# Fitting a minibinder to a 3-hydroxyacyl-ACP dehydratase

The target is a 3-hydroxyacyl-ACP dehydratase from an unclassified member of the Bacteroidota, a type of enzyme used in fatty acid synthesis. Its site combines a largely nonpolar stretch of helix, a neighbouring strand and several loops.

Target sequence: MQINDTQILQYIPQRQPIVMIDTLVESDEVKTISSLTISPENIFCKDGVLNMPGLIENMAQTAALRVGYYCKIENKPVPIGFIGGIKNLIINNLPKIGSQINTEIILKHEVMEASIVQCYIKQNEVIIAECELKIFLIKTGN

The 63-residue starting binder faces this site with its helices 2 and 3: EELEELAREVRRLWRRGDDDERERRRVLRKAIDVLEEALENGEIDEEVVELFSALPAMLFARR

This is the structural model for those sequences.
Amino acid sequence: MQINDTQILQYIPQRQPIVMIDTLVESDEVKTISSLTISPENIFCKDGVLNMPGLIENMAQTAALRVGYYCKIENKPVPIGFIGGIKNLIINNLPKIGSQINTEIILKHEVMEASIVQCYIKQNEVIIAECELKIFLIKTGN
Amino acid sequence: EELEELAREVRRLWRRGDDDERERRRVLRKAIDVLEEALENGEIDEEVVELFSALPAMLFARR
């Protein structure tokens, strides 16, 4: 489902200088797509491009965006999440300041307190980076 | 081991809440530089993942 919501701060707790998403483009229960135009003020930018840690952070925040969006529409509190694993990382290109990237995450598996997502970053329909992330969610109260 | 200590430093600064914004950005920049070097070497071990996990801790800070 196309969403195109630019008010992403309602779905994620991140604030400047580390917000790595401009728009929630599309989401369903297994797939979420975000977009980002790379700002020169972005802390992950170096030598005119978004660096490798920045690409990984963008993918992780898109995974968090899925959780936050789902929690928002169900009126549930957003759990705390963190990266527990990175596998099969391939980075083909570092995108330039001023350009736009789209990031797609696909839920592969959920077991207990962990989610495994496949992540793709695309620019002009070409995959420039991909990896598998393992995300742990921490529940408060118990 | 050096990465684990840096991860703890990042988390510690996040928790204080009244830290100088310049100091938080300086520590964050250091973490990003260390991560970049590790990724360029093509090795992602538990310490690299731990440092990445510390960045989300800053991202999940309370309002």
């Amino acid at each position: 489902m196309q969403i195109n919501d630019t008010q992403i701060l309602q779905y994620i707790p991140q604030r400047q200088p580390i917000v790595m998403i401009d728009t929630l483009v599309e989401s369903d229960e297994v797939k979420t797509i975000s977009s980002l135009t790379i700002s020169p003020e972005n802390i992950f930018c170096k030598d005119g491009v978004l660096n490798m840690p920045g690409l990984i952070e963008n993918m992780a925040q898109t995974a968090a965006l899925r959780v936050g969006y789902y929690c928002k529409i169900e009126n549930k509190p957003v759990p705390i999440g963190f990266i527990g694993g990175i596998k099969n990382l391939i980075i083909n290109n570092l995108p330039k300041i001023g350009s736009q990237i789209n990031t797609e995450i696909i839920l592969k598996h959920e077991v207990m307190e962990a989610s495994i997502v496949q992540c793709y970053i695309k620019q002009n329909e070409v995959i420039i980076a991909e990896c598998e992330l393992k995300i742990f969610l921490i529940k408060t109260g118990n | 081991e050096e990465l684990e200590e840096l991860a703890r430093e990042v988390r510690r600064l996040w928790r204080r809440g009244d830290d100088d914004e310049r100091e938080r950005r300086r520590v964050l920049r250091k973490a990003i530089d260390v991560l970049e070097e590790a990724l360029e070497n093509g090795e992602i071990d538990e310490e690299v993942v731990e440092l990445f996990s510390a960045l989300p801790a800053m991202l999940f800070a309370r309002r």

All structures and outcomes here are computed predictions, judged at the binding interface rather than measured. Each candidate adds mutations to the best design so far, called the template, and is compared with it.

## Helix 3 along the target's loops and strand

What does L59W+F60Q do near the end of helix 3? The candidate ranks about level, and the template stays. Binder Trp59 trades leucine's contacts with target Gln14 and Ile18 for one with Gly81. Binder Gln60 only grazes target Pro13, Gln14 and Arg15, where phenylalanine rested on Pro13 and Ile80.

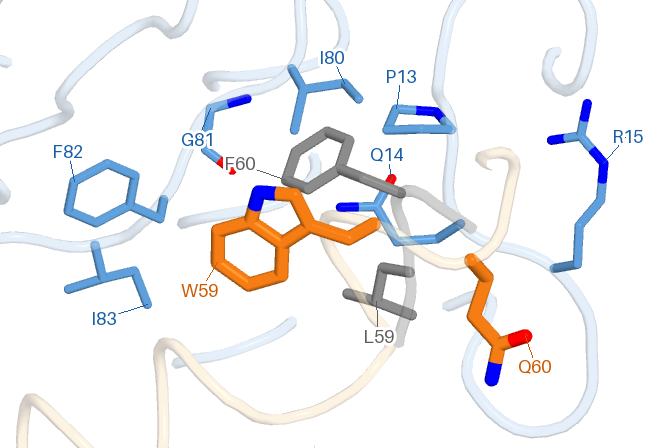
L59W+F60Q beside target Pro13, Gln14, Arg15 and Gly81, with old side chains gray, new ones orange and target residues blue. Only one of the repeated predictions is pictured each time, with dashes for its possible hydrogen bonds; the text goes by what most predictions agree on, which may be fewer bonds.

How does V48E+E50V+P56A fare, earlier in the same helix? It ranks higher and becomes the template. The pose shifts: binder Val50 lies on target Gly84, where glutamate made no lasting contact, and binder Glu46 gains a hydrogen bond to the backbone of target Ile86. Binder Glu48 stays clear of the target, and Ala56 merely brushes target Ile18. Valine may suit the exposed glycine surface, and removing proline may steady the helix, but their effects cannot be separated.

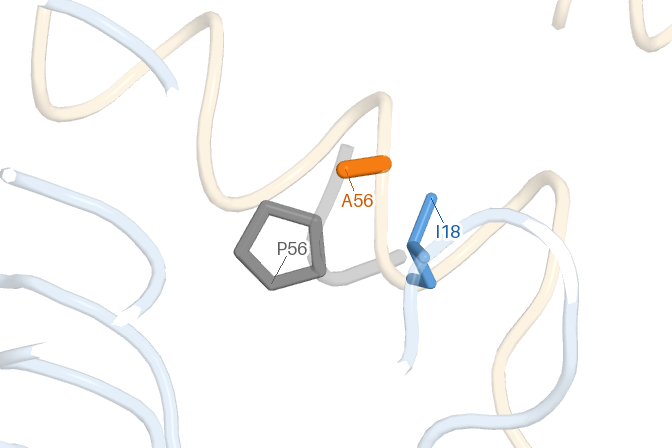
P56A near target Ile18, with the old binder laid onto the new pose.

What about larger side chains along the strand, with E46Y+V50I? This ranks far lower, and no reliable pose emerges. In the template, binder Glu46 and Val50 lie against target Gly84 to Ile86, so crowding or loss of the hydrogen bond could be responsible.

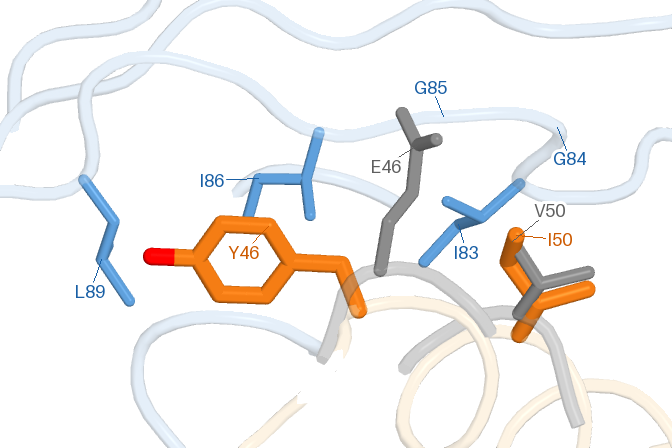
E46Y+V50I beside target Ile83, Gly84, Gly85 and Ile86.

## Helix 2 and its neighbour

How does helix 2 respond to R25V+E36Y? The candidate ranks much lower. Binder Tyr36 gains a hydrogen bond to the backbone of target Phe44 but gives up glutamate's salt bridge to Lys46, while binder Val25 hardly reaches target Pro17, which arginine lay against. Binder Ile32 and Leu39 also lose contacts with target Pro53 and Ile56 respectively, which may outweigh the new bond.

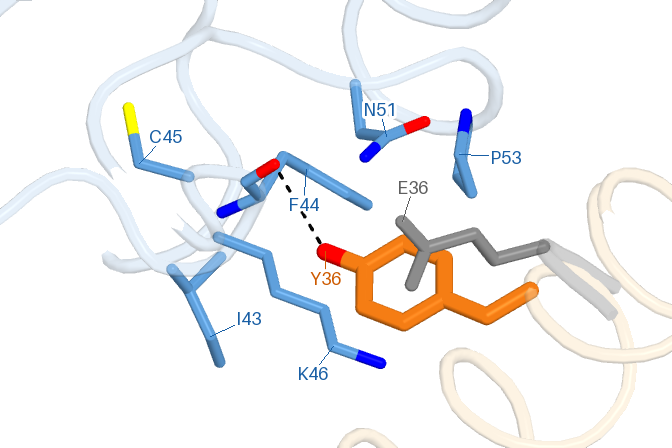
E36Y among target Phe44, Lys46, Asn51 and Pro53.

What follows from E40R+F60P, one mutation in each helix? The design falls far below the template, and its pose shifts. Binder position 40 skims target Met52 either way. Binder Phe60, however, now rests on target Pro17 and Ile18 in the template and forms a backbone hydrogen bond with Arg15, whereas Pro60 touches Ile80 instead. Proline has no backbone NH and disrupts helices, making it the likelier cause.

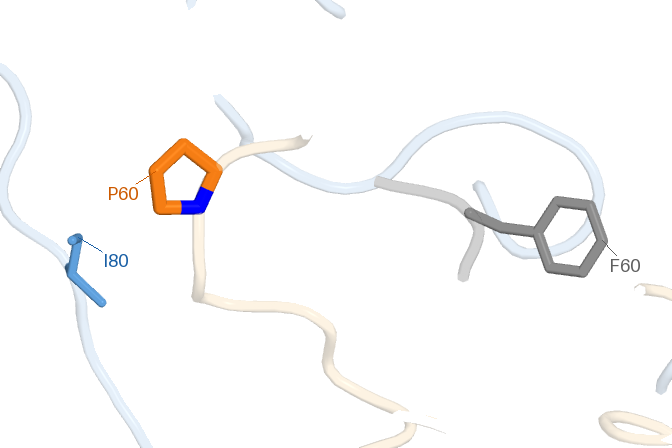
F60P near target Ile80, with the old binder laid onto the new pose.

Is there room for L35Y+A56R? The pair ranks far lower, with no dependable pose. Binder Leu35 had been resting on target Pro53, and Ala56 lay near target Ile18. Both replacements bring bulk and polar groups to a mostly nonpolar surface, and either might be at fault.

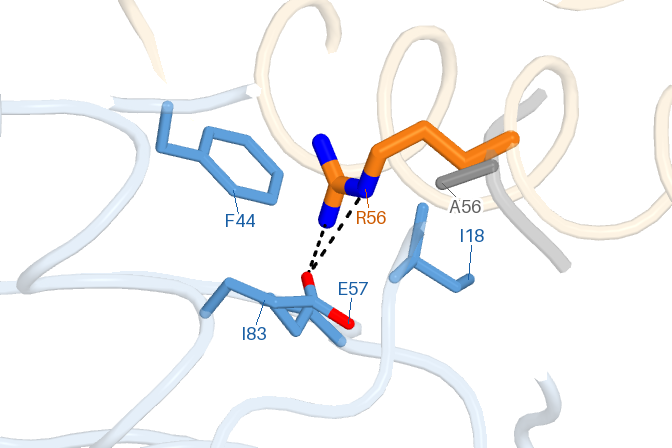
A56R amid target Ile18, Phe44, Glu57 and Ile83.

## The binder's ends and periphery

Does E1M, at the binder's first residue, matter? It ranks higher and is carried forward. Neither glutamate nor methionine makes steady contact with the target, so the contacts do not explain the gain.

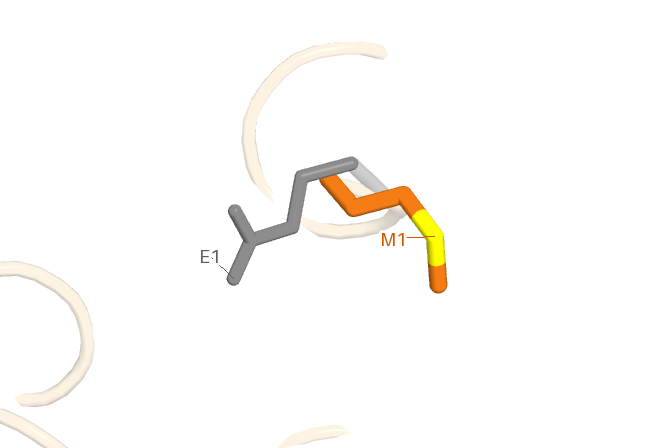
E1M, with no target residue close enough to draw.

What does A57L bring to helix 3? The ranking is essentially unchanged, so the template keeps alanine. Binder Leu57 reaches target Gln14, Ile80 and Phe82, where alanine had no regular partner. Extra contact does not automatically make a better design.

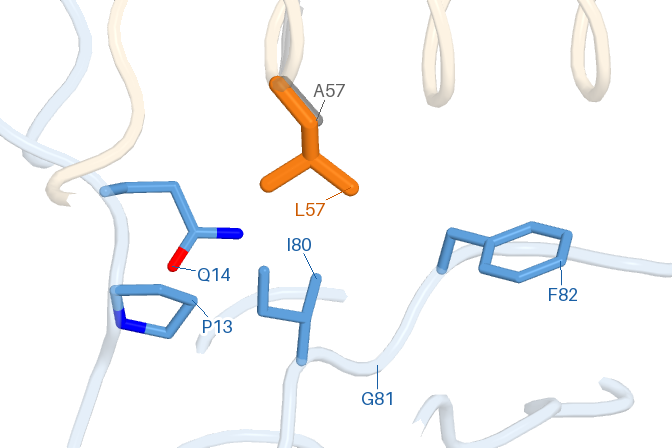
A57L beside target Gln14, Ile80 and Phe82.

And if two charges are removed, with D33N+R63Q? The candidate ranks about the same and is set aside. Binder position 33 stays off the target, and Gln63 settles against target Ile80, which arginine only grazed. Neither charge seems important here.

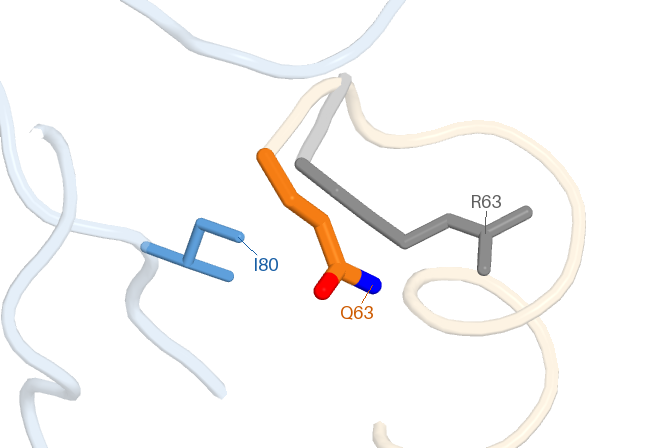
R63Q next to target Ile80.

## Around the target's helix

What happens with E36D+S53I? It ranks higher, giving a new template. Binder Asp36 keeps its contacts with target Asn51 and Pro53 but loses the salt bridge to Lys46. Binder Ile53 gives up serine's hydrogen bond to the backbone of target Ile83 and nestles against Ile56, Ala60 and Ile83. Binder Glu46 loses its hydrogen bond too. Better nonpolar packing plausibly more than repays these polar losses, though neither mutation is tested alone.

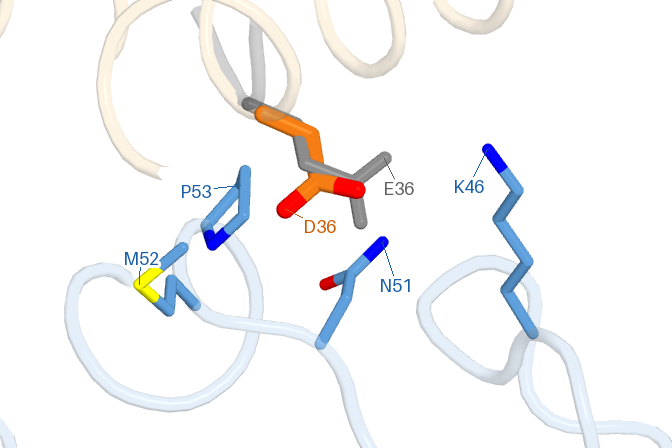
E36D beside target Lys46, Asn51 and Pro53.

How does E46Q+F60I compare? It ranks much lower, and the prediction finds no trustworthy pose. Binder Glu46 lay against target Ile86 and Lys87, and Phe60 against the loop from Arg15 to Ile18. Losing an acid near a lysine could hurt, as could exchanging a flat ring for a branched side chain.

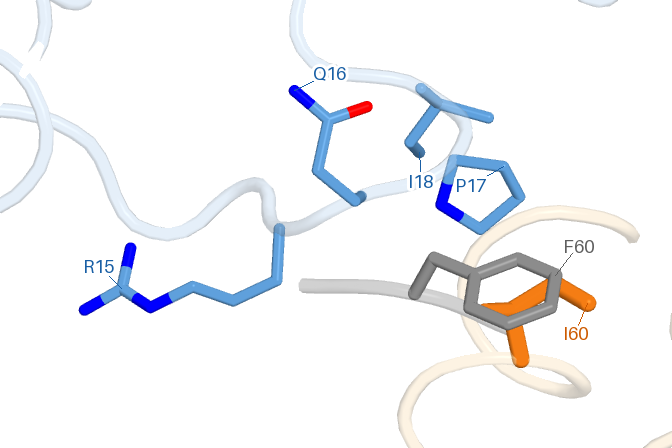
F60I beside target Arg15, Pro17 and Ile18.

Where does L39W+E46R land? It ranks far lower. Binder Trp39 keeps target Met52 but leaves Pro53 for Leu89 and Ile91, suggesting that the ring does not fit leucine's place. Binder Arg46 keeps target Ile86 and loses Lys87, perhaps because the positive charges repel.

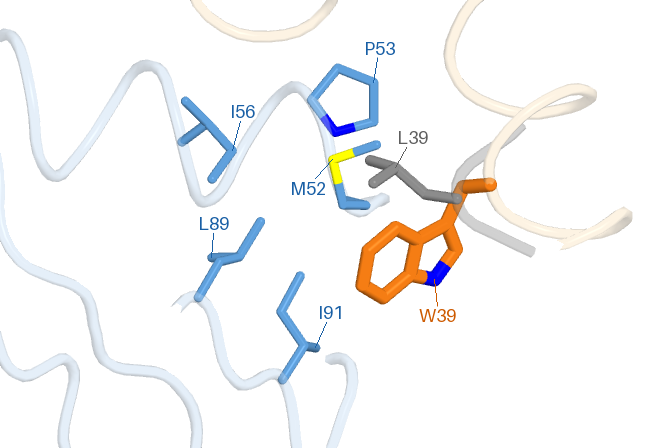
L39W among target Met52, Pro53, Leu89 and Ile91.

What does A56R do by itself? It ranks far below the template. Binder Arg56 presses on target Ile18 and forms a salt bridge with Glu57, both of which alanine only brushed. Yet binder Val50, Phe52 and Ile53 lose contacts with target Ile83, Pro53 and Ile56 respectively. The ion pair apparently comes at the expense of nearby packing.

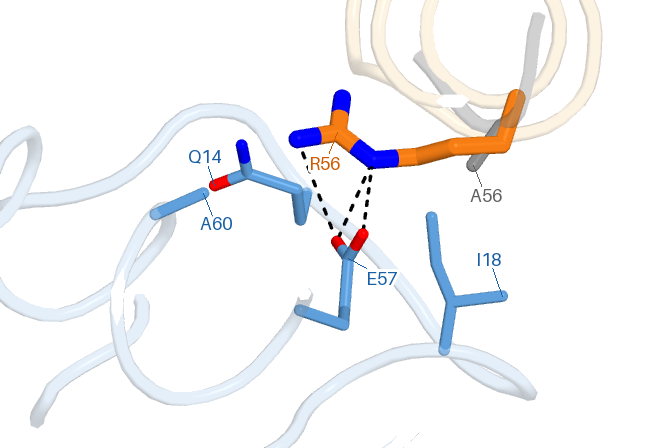
A56R beside target Ile18 and Glu57.

What about an aromatic ring there, in V49I+A56Y? This candidate ranks higher and takes over as the template. Binder Tyr56 meets target Phe44, which binder Phe52 lets go, along with Pro53. Binder Ile49 keeps valine's partners, target Ile56 and Ile86, and binder Leu39 regains target Ile56. The two mutations share the credit, but bulk alone seems unlikely to explain arginine's result at position 56.

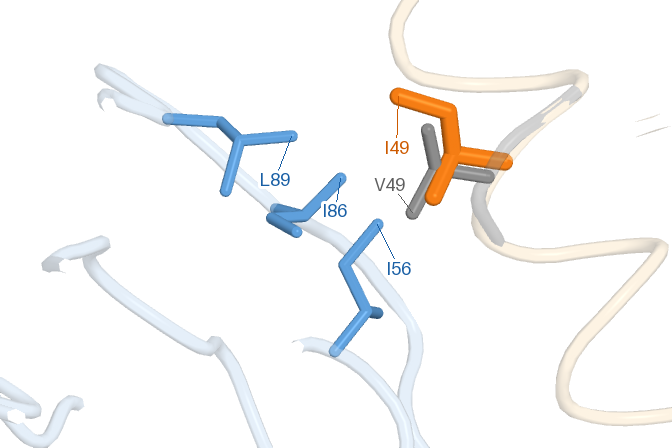
V49I beside target Ile56, Ile86 and Leu89.

## The Pro53 patch and the charged rim

How does L35V+R62E turn out? It ranks lower. Binder Glu62 replaces a like-charge encounter with target Arg15 by a salt bridge and keeps the backbone hydrogen bond to Pro13. Binder Val35 still touches target Pro53, but is shorter and less suited to a helix than leucine. That may be the cost, although the contacts alone do not explain the drop.

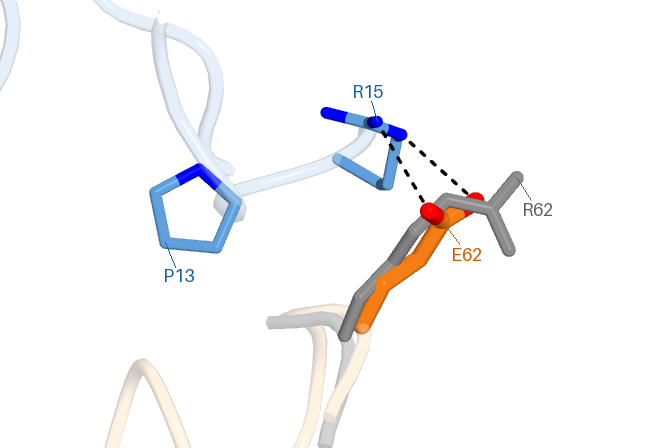
R62E beside target Pro13 and Arg15.

What comes of trimming three side chains, with E46D+L51A+A61G? The ranking holds about even, and the template stands. Binder Asp46 keeps target Ile86 but not Lys87, position 51 remains off the interface, and Gly61 only skims target Pro13 and Gln14, where alanine sat more firmly. These contacts appear to have some slack.

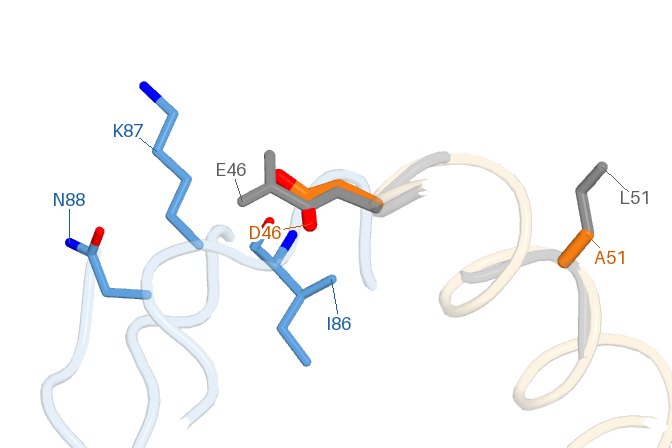
E46D+L51A, with target Ile86, Lys87 and Asn88.

And the same aspartate in different company, as E40Q+E46D+R62P? This one ranks lower. Binder Gln40 still touches target Met52, and Asp46 behaves as before. Binder Pro62 stays against target Arg15 but loses the backbone hydrogen bond to Pro13. Since aspartate was tolerated in the previous combination, that bond is a reasonable suspect.

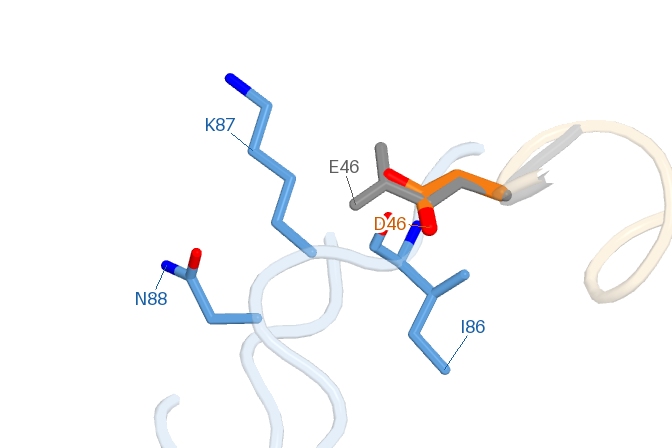
E46D beside target Ile86, Lys87 and Asn88.

What does L28Y+L35N+D36M do to the face of helix 2? It ranks far lower, without a credible pose. In the template, binder Leu28 covers target Pro17, Ile18 and Ile43, while Leu35 and Asp36 meet target Pro53. Making both leucines more polar may undermine this surface, but no single mutation can be blamed.

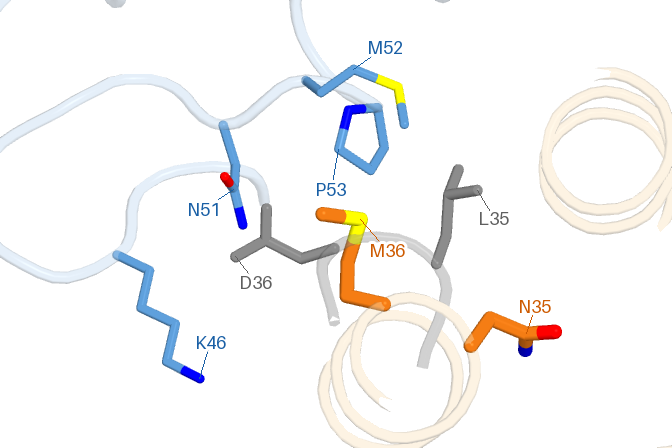
D36M+L35N near target Asn51, Met52 and Pro53.

## What this target wants

The best design carries E1M+E36D+V48E+V49I+E50V+S53I+P56Y. It ranks far higher than the start, and its interface is predicted with confidence.

Its sequence: MELEELAREVRRLWRRGDDDERERRRVLRKAIDVLDEALENGEIDEEEIVLFIALYAMLFARR

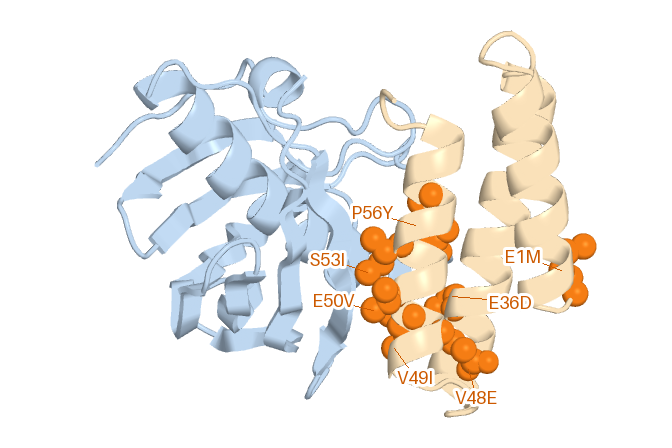
The whole final complex, with the target pale blue, the binder pale orange and side chains that differ from the start as orange spheres.

The predictions favor a continuous nonpolar face on both helices. On helix 2, binder Leu28, Ile32, Leu35 and Leu39 supply medium aliphatic side chains for target Ile18, Ile43, Phe44, Met52 and Pro53, with a small acid at binder position 36. On helix 3, branched Ile49, Val50 and Ile53 cover target Ile56 and the strand from Ile83 to Ile86. Aromatic rings suit binder position 56, against target Phe44, and position 60, against target Pro17 and Ile18.

At the rim, the predictions favor an acid at binder position 46 and intact backbone hydrogen bonds from positions 60 and 62 to target Arg15 and Pro13. They disfavor arginine at binder position 56 and, on the weaker evidence of combined mutations, proline at 60 or 62, larger rings in place of the helix 2 leucines, and salt bridges gained at the expense of nonpolar packing.